# Substitutions in an antibody Fv against the USP20 DUSP domain

The starting design is an antibody Fv that sits across a largely helical face of the DUSP domain of ubiquitin carboxyl-terminal hydrolase 20 (USP20) from Pongo abelii. All structures and binding effects described here are inferred by computation, and none is measured.

Target: ALAKRRRIEIDTFIKLNKAFQAEESPGIIYCISMQWFREWEAFVKGKDNEPPGPIDNSRIAQVKGSGHVQLKQGADYGQISEETWTYLNSLYGGGPEIAIRQSV

Starting design: VH: QVQLQQSGPRLVRPSQTLSLTCAISGDSVSSSNAEWSWIRQSPSRGLEWLGRTSYYSSWDDDYAVSVKSRITVNPDTSRNQFTLQLNSVTPEDTALYYCARTPDNPFLTLGEFAYWGQGTLVTVSS VL: QSALTQPASVSGSPGQSITISCTGTSSDVEDYLYVSWYQQHPDKAPKVLLYEDSKRASGVSSRFSGSKSGNTASLTISGLQAEDQADYHCSSYVVGGTWVFGGGTKLTVL

Folding the sequences together gives this model.
């Protein structure tokens, strides 16, 4: 049961997150907490049998609003496609949603 | 531009500890975009993944079941390298040892080994 | 025994296509079969060709393609050339955070 759930989530993530790997200039990028993402990754890879809780982007939202603390892409937050955000948020809930429209 | 340069002894006696070093240039061993592995190759067993280390918010390690009781992979951020330590070696540990790194992929790594060291042939013999 | 089975050898003539299989033999691999392929020439380190079953690594010729059906992944080399003569290895993720390699396949170009 866990193996099938994990496989479905990995396959879906790979399919949906095309913007990070395929597109040079996606129109909209969504942010995801890397702390939360690594908990999800540990779960789907079978390193942890407890799934992550709701997505917690609160630190990212607070810092970007203040402008005082630098966050590192890759270490603190990741950029994912709209489809990937919607999928993960539909499964785990949480937020806040942080979307960035990129100029072309 | 990531390059991996290996060093270490080429002859180790049975029951001793095999220690190899992989020096990294063009990246940091603490990069959140990469995982660092040791892989060995012998005629009888082919390629064998031995273990890895990575840093995402703390150091995380995984080891192959066949060597888990004897192996440690240690990062060294001050020297920008990572080491293999394999205890209690036997002639069955004779192999060509490689260090390796995944491609840049901060999200989901599935064991793609894009960068390889030059290889170090280690013979375990009395 | 490897959890991934490859044929020990395959051969083909220049211009032909050949296929190398990689089959999962345990449930821990079969359920999570995400295969990478490597080419290894004599006295050299392996070079990644494909990852995630079918995605080509940067700089790899479109003559190399991959597919997966059930618990078997396949590497196909079309338009076979003399320099394709090498050993080919598959690898897969294993649930629990580890990886395995197949036993390797020696390709001879006749």
């Amino acid at each position: 049961a866990l193996a099938k759930r994990r496989r479905i989530e990995i396959d879906t993530f790979i399919k949906l997150n095309k913007a990070f790997q395929a597109e040079e200039s996606p129109g909209i990028i969504y942010c995801i907490s890397m702390q939360w993402f690594r908990e999800w990754e540990a779960f789907v890879k079978g390193k942890d049998n407890e799934p992550p809780g709701p997505i917690d982007n609160s630190r990212i939202a607070q810092v970007k609003g203040s402008g005082h603390v630098q966050l590192k892409q890759g270490a603190d937050y990741g950029q994912i496609s709209e489809e990937t955000w919607t999928y993960l948020n539909s499964l785990y809930g949480g937020g806040p949603e942080i979307a960035i429209r990129q100029s072309v | 531009q990531v390059q991996l340069q290996q060093s270490g002894p080429r002859l180790v006696r049975p029951s001793q500890t095999l220690s190899l070093t992989c020096a990294i240039s063009g990246d940091s061993v603490s990069s959140s975009n990469a995982e660092w592995s040791w892989i060995r190759q012998s005629p009888s067993r082919g390629l064998e993944w031995l273990g890895r280390t990575s840093y995402y918010s703390s150091w995380d390690d995984d080891y192959a079941v066949s060597v888990k009781s004897r192996i440690t992979v240690n990062p060294d951020t001050s020297r920008n390298q990572f080491t293999l330590q394999l205890n209690s070696v036997t002639p069955e540990d004779t192999a060509l040892y490689y260090c390796a790194r995944t491609p840049d992929n901060p999200f989901l790594t599935l064991g793609e080994f894009a960068y390889w060291g030059q290889g170090t042939l280690v013979t375990v013999s009395s | 025994q490897s959890a991934l089975t490859q044929p020990a050898s395959v051969s083909g003539s220049p211009g032909q296509s050949i296929t190398i299989s990689c089959t999962g033999t345990s449930s821990d691999v079969e359920d999570y079969l995400y295969v990478s392929w490597y080419q290894q020439h004599p006295d050299k380190a392996p070079k990644v060709l494909l990852y995630e079953d079918s995605k080509r690594a940067s700089g790899v010729s479109s003559r190399f393609s991959g597919s997966k059906s059930g618990n078997t992944a396949s590497l196909t080399i079309s338009g076979l050339q003399a320099e394709d003569q090498a050993d080919y290895h598959c690898s897969s993720y294993v649930v629990g955070g580890t990886w395995v390699f197949g036993g390797g396949t020696k390709l001879t170009v006749l």

Numbering is sequential along each chain rather than by an antibody scheme. Binder residues are marked heavy or light, and all others belong to the target.

In CDR-H3, heavy Phe107 lies against target Phe13, Met34, Phe37, Gly78 and Ile80, and heavy Leu108 against Ile10, Phe13, Ile14 and Glu41. Heavy Thr109, light Tyr93 and light Gly96 hydrogen-bond with Lys45, while heavy Asp60 and heavy Asp62 form salt bridges with Lys47. This design is the first template, the running best against which each round is compared.

## 1. Heavy Y56F + heavy T109K + light V95I

These substitutions are predicted to be neutral, and the template stays. Without its hydroxyl, the ring at heavy 56 extends its packing from target Arg38 to Met34 and Gln35. Light Ile95 rests on Lys45, which valine only grazed. Heavy Lys109 keeps the backbone hydrogen bonds but loses threonine's side-chain bond to Lys45 and brings a positive charge near Arg38, which may cancel the added packing.

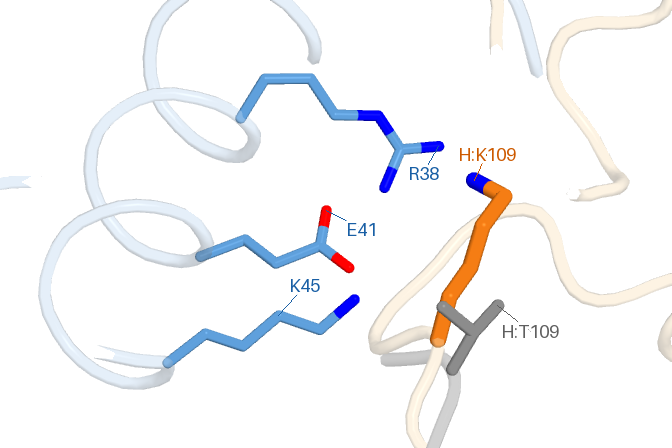
Heavy T109K beside Arg38, Glu41 and Lys45, with the old side chain gray, the new one orange and target residues blue. Dashes in these pictures mark polar contacts in a single prediction; a bond that most other predictions lack is treated as absent in the text.

## 2. Heavy T102L + light L33F + light G97D

The variant is expected to be a far weaker binder and is discarded. In the template, heavy Thr102 and light Leu33 make no lasting target contact, and light Gly97 only brushes Lys45 and Lys47. The variant cannot be placed reliably on the target, so contacts do not explain the loss. The larger side chains may disturb their loops.

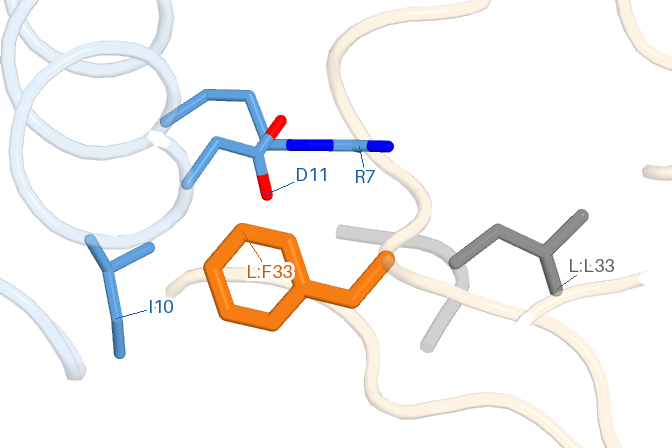
Light L33F with target Arg7, Ile10 and Asp11.

## 3. Heavy F107M + light Y32W + light Y93K

This combination is predicted to be strongly deleterious and is not kept. No dependable binding pose emerges. Light Tyr32 had no steady contact, but heavy Phe107 occupied the hydrophobic patch around target Phe13 and Phe37, and light Tyr93 held Lys45. Flexible methionine may fill that patch less well than a ring, and lysine may repel Lys45, though neither effect is isolated.

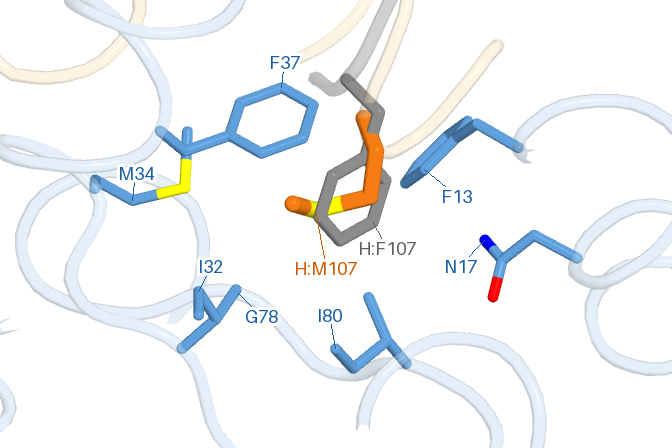
Heavy F107M among target Phe13, Met34, Phe37 and Ile80.

## 4. Heavy S57N + light K55E + light V95I

The result is a better predicted binder and becomes the template. In CDR-L2, light Glu55 packs against target Lys18 and forms a salt bridge with it, where the like-charged lysine made no stable contact. Light Ile95 settles on Lys45 and Gly46, and heavy Leu108 also reaches Lys45. Heavy position 57 stays out of contact. The new charge pair is a plausible contributor, but the gain belongs to the set.

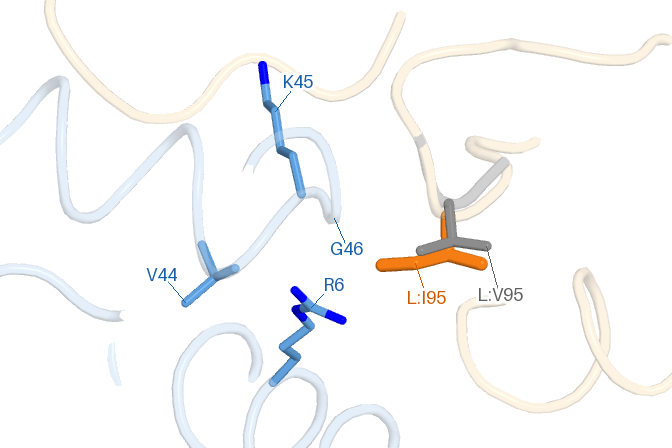
Light V95I near target Val44, Lys45 and Gly46.

## 5. Light D31W + light Y32E + light Y34M

A slightly weaker binder is expected from these CDR-L1 substitutions, so the template stands. Light Trp31 retains a backbone hydrogen bond to target Arg7, and light Glu32 gains one. Light Met34 still touches Ile14 but lacks tyrosine's packing against Ile10 and its hydrogen bond to Asp11, which may account for the small cost.

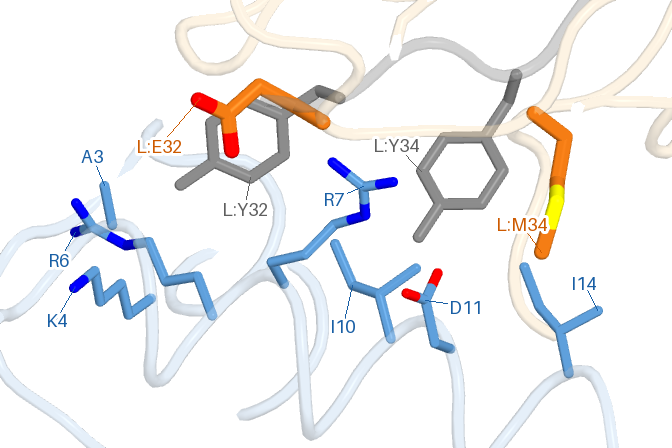
Light Y34M and light Y32E with target Arg7, Ile10, Asp11 and Ile14.

## 6. Heavy L108H + light Y34N + light G97Q

This variant is a far poorer predicted binder and is dropped. Its position on the target is uncertain. In the template, heavy Leu108 and light Tyr34 both cover target Ile10 and Ile14, a nonpolar surface that histidine and asparagine probably suit poorly. Glutamine also adds bulk at light 97, where glycine sat at the fringe of Lys45 and Lys47.

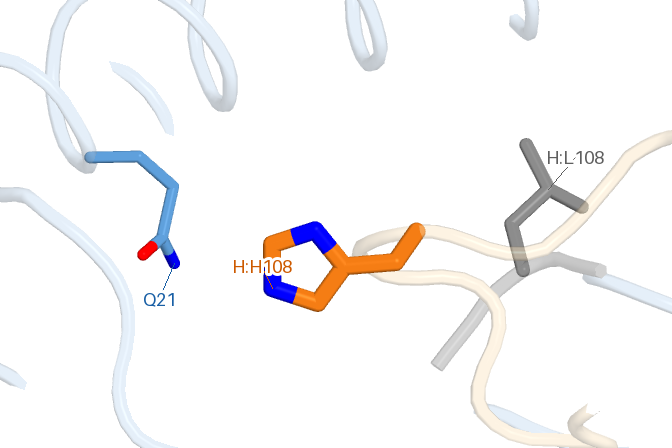
Heavy L108H near target Gln21, with the old binder laid onto the new pose.

## 7. Light Y32E + light Y93D + light G97E

Together these acidic substitutions are predicted to be deleterious, and none is retained. Light Glu32 again gains a backbone bond to target Arg7. However, the short light Asp93 loses tyrosine's packing and hydrogen bond with Lys45, and light Glu97 finds no steady partner. None of the new acids forms a salt bridge, which suggests that opposite charge alone cannot replace a ring lying along Lys45.

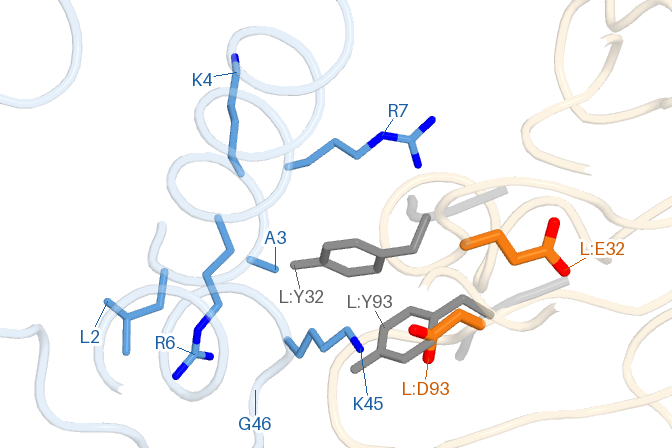
Light Y32E and light Y93D with target Arg7, Lys45 and Gly46.

## 8. Heavy Y56F + heavy T109L

The pair is predicted to be beneficial and enters the template. Heavy Phe56 again adds target Met34 and Gln35 to its Arg38 contact. Heavy Leu109 gives up threonine's side-chain hydrogen bond but bonds through its backbone to Glu41 and Lys45. Elsewhere, heavy Leu110 takes over from heavy Leu108 against Lys45, and CDR-L1 gains packing with Lys4 and Arg7. Unlike the lysine of round 1, leucine puts no charge near Arg38. That may explain the different outcome, although the backgrounds also differ.

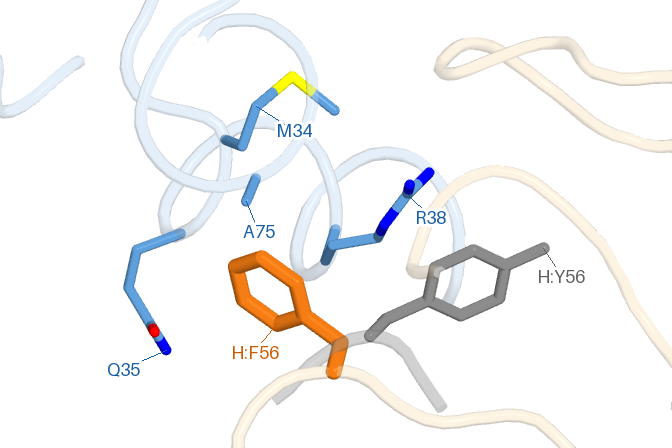
Heavy Y56F with target Met34, Gln35, Arg38 and Ala75.

## 9. Heavy N105S + light W99I

The predicted effect is neutral, leaving the template unchanged. Neither position holds a target contact before or after, which probably explains the tolerance. Nearby, heavy Pro106 gains packing with Gly74 and heavy Leu109 loses its backbone bond to Glu41.

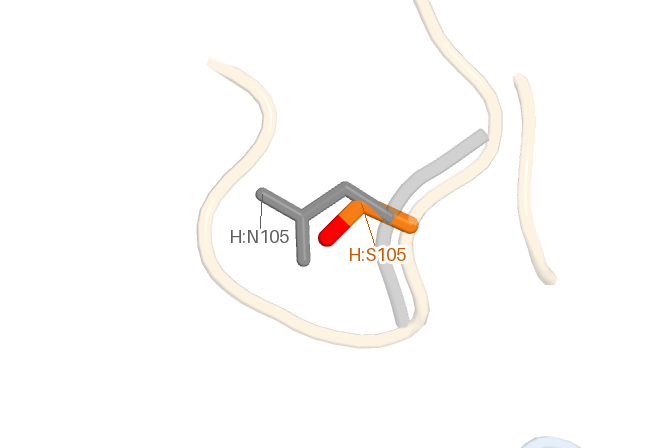
Heavy N105S, with no target residue close enough to draw.

## 10. Heavy S54Y + light V94A + light W99I

This design is expected to be a weaker binder and is set aside. Heavy Tyr54 hydrogen-bonds to target Lys47, which the shorter serine did not engage, but heavy Phe56 loses Met34 and Gln35, and heavy Glu35 loses a salt bridge with Lys45. Light Ala94 only skims Lys45, and light Ile99 stays off the target. Light Val94 had no steady contact, so any cost of shortening it is probably indirect.

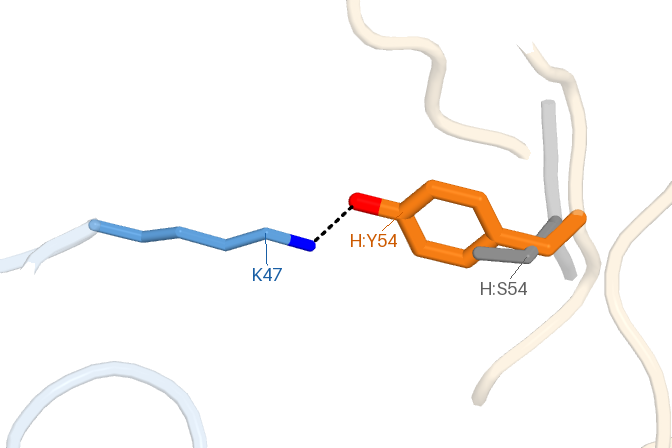
Heavy S54Y beside target Lys47.

## 11. Heavy S54Y + heavy S58K + light W99I

These substitutions give a slightly better predicted binder, which becomes the template. Heavy Tyr54 again bonds to target Lys47, and light Leu33 gains a backbone bond to Arg7. Heavy Phe56 again loses Met34 and Gln35, and heavy Asp60 loses its salt bridge with Lys47. Neither heavy Lys58 nor light Ile99 holds a contact. The advantage over round 10 lies in keeping light Val94, adding heavy Lys58, or both, and the contacts do not show which.

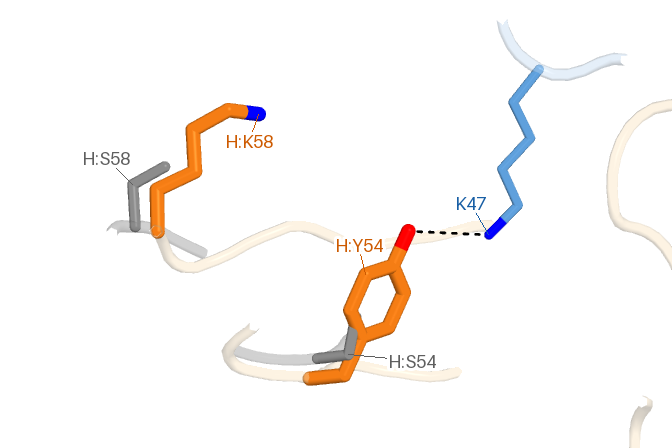
Heavy S54Y and heavy S58K with target Lys47.

## 12. Heavy Y54I + heavy L110W + light L33H

The set is predicted to be deleterious and is not carried forward. Heavy Ile54 cannot make tyrosine's hydrogen bond to target Lys47. Light His33 engages Arg7 but gives up leucine's contact with Ile10. Heavy Trp110 lies against Ile10, Ile14 and Lys45, where leucine made only glancing contact, yet heavy Leu108 loses Phe13. The bulky ring may gain its contacts by displacing the neighbouring part of the loop.

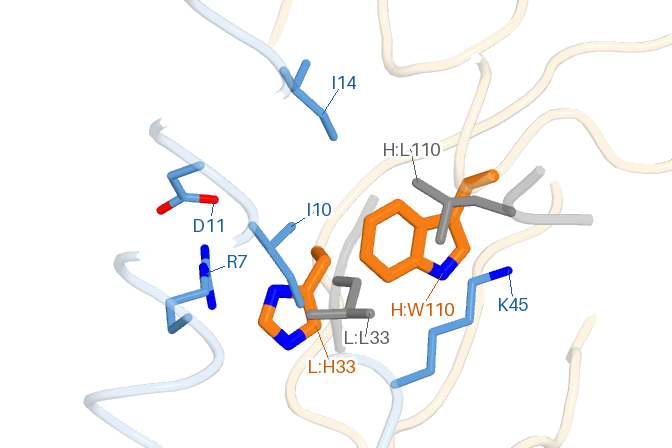
Light L33H and heavy L110W with target Arg7, Ile10, Ile14 and Lys45.

## 13. Heavy F56Y + heavy N57D + heavy L109S

This round is predicted to be neutral, and the template is retained. Either ring at heavy 56 rests on target Arg38. Heavy Asp57 loses the contacts that asparagine now makes with Gln35 and Arg38, while heavy Ser109 keeps the backbone bond to Lys45 and restores one to Glu41. The tolerance of serine suggests that heavy 109 works mainly through its backbone, and that neither side chain from round 8 is essential in this template.

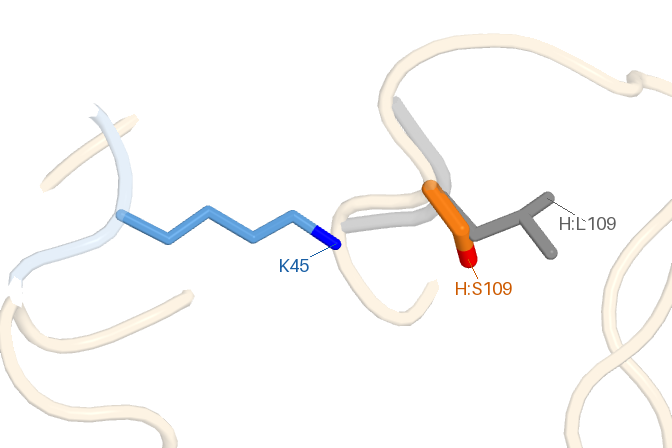
Heavy L109S beside target Lys45.

## 14. Heavy F56K + heavy F107I + heavy L108I

A far weaker binder is expected, and the template stays. Heavy Ile107 touches only target Asn17 and Phe37, leaving most of the hydrophobic patch, and heavy Ile108 loses all steady contact. Both remain nonpolar, so side-chain shape appears to matter as well as hydrophobicity. Heavy Lys56 forms a salt bridge with Glu41 but sits against the like-charged Arg38, which may add to the loss.

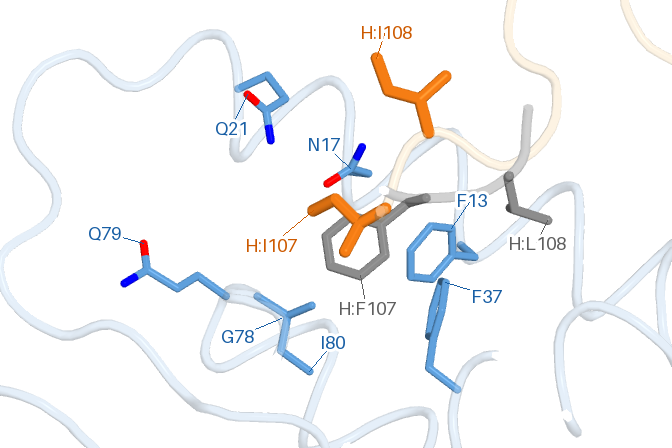
Heavy F107I and heavy L108I with target Phe13, Asn17, Phe37 and Ile80.

## The final design and what the target favors

The best design overall comes from round 11 and is a far better predicted binder than the start. It carries heavy S54Y + Y56F + S57N + S58K + T109L and light K55E + V95I + W99I.

Final design: VH: QVQLQQSGPRLVRPSQTLSLTCAISGDSVSSSNAEWSWIRQSPSRGLEWLGRTYYFNKWDDDYAVSVKSRITVNPDTSRNQFTLQLNSVTPEDTALYYCARTPDNPFLLLGEFAYWGQGTLVTVSS VL: QSALTQPASVSGSPGQSITISCTGTSSDVEDYLYVSWYQQHPDKAPKVLLYEDSERASGVSSRFSGSKSGNTASLTISGLQAEDQADYHCSSYVIGGTIVFGGGTKLTVL

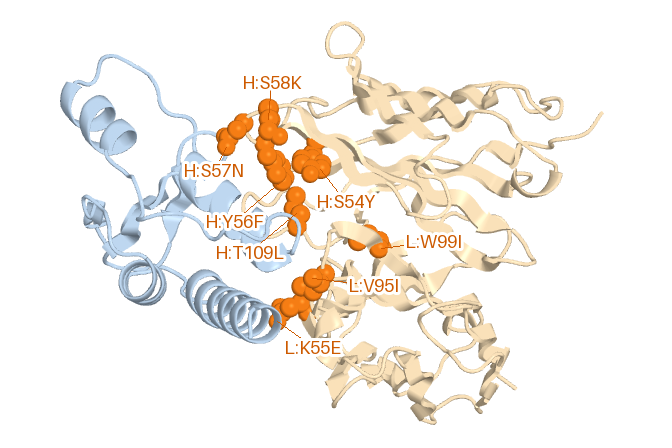
The final complex, with the target pale blue, the binder pale orange and side chains that differ from the start as orange spheres.

The predictions favor a closely fitted hydrophobic center, with an aromatic ring at heavy 107 against target Phe13, Met34, Phe37 and Ile80, and leucine at heavy 108 against Phe13 and Ile14. Beside it they favor tyrosine at light 34 for Asp11 and Ile14, and light Tyr93 and light Ile95 along Lys45, which the backbones of heavy 109 and light 96 also hold. At the rim, the preferred designs place an acid at light 55 opposite Lys18, tyrosine at heavy 54 toward Lys47, and either phenylalanine or tyrosine at heavy 56 against Arg38.

Because every round combines substitutions, these preferences are inferences. With that limit, the predictions argue against polar or reshaped side chains in the hydrophobic center, charged replacements for light Tyr93, positive charge beside Arg38, and extra bulk that gains contacts at the expense of the central fit.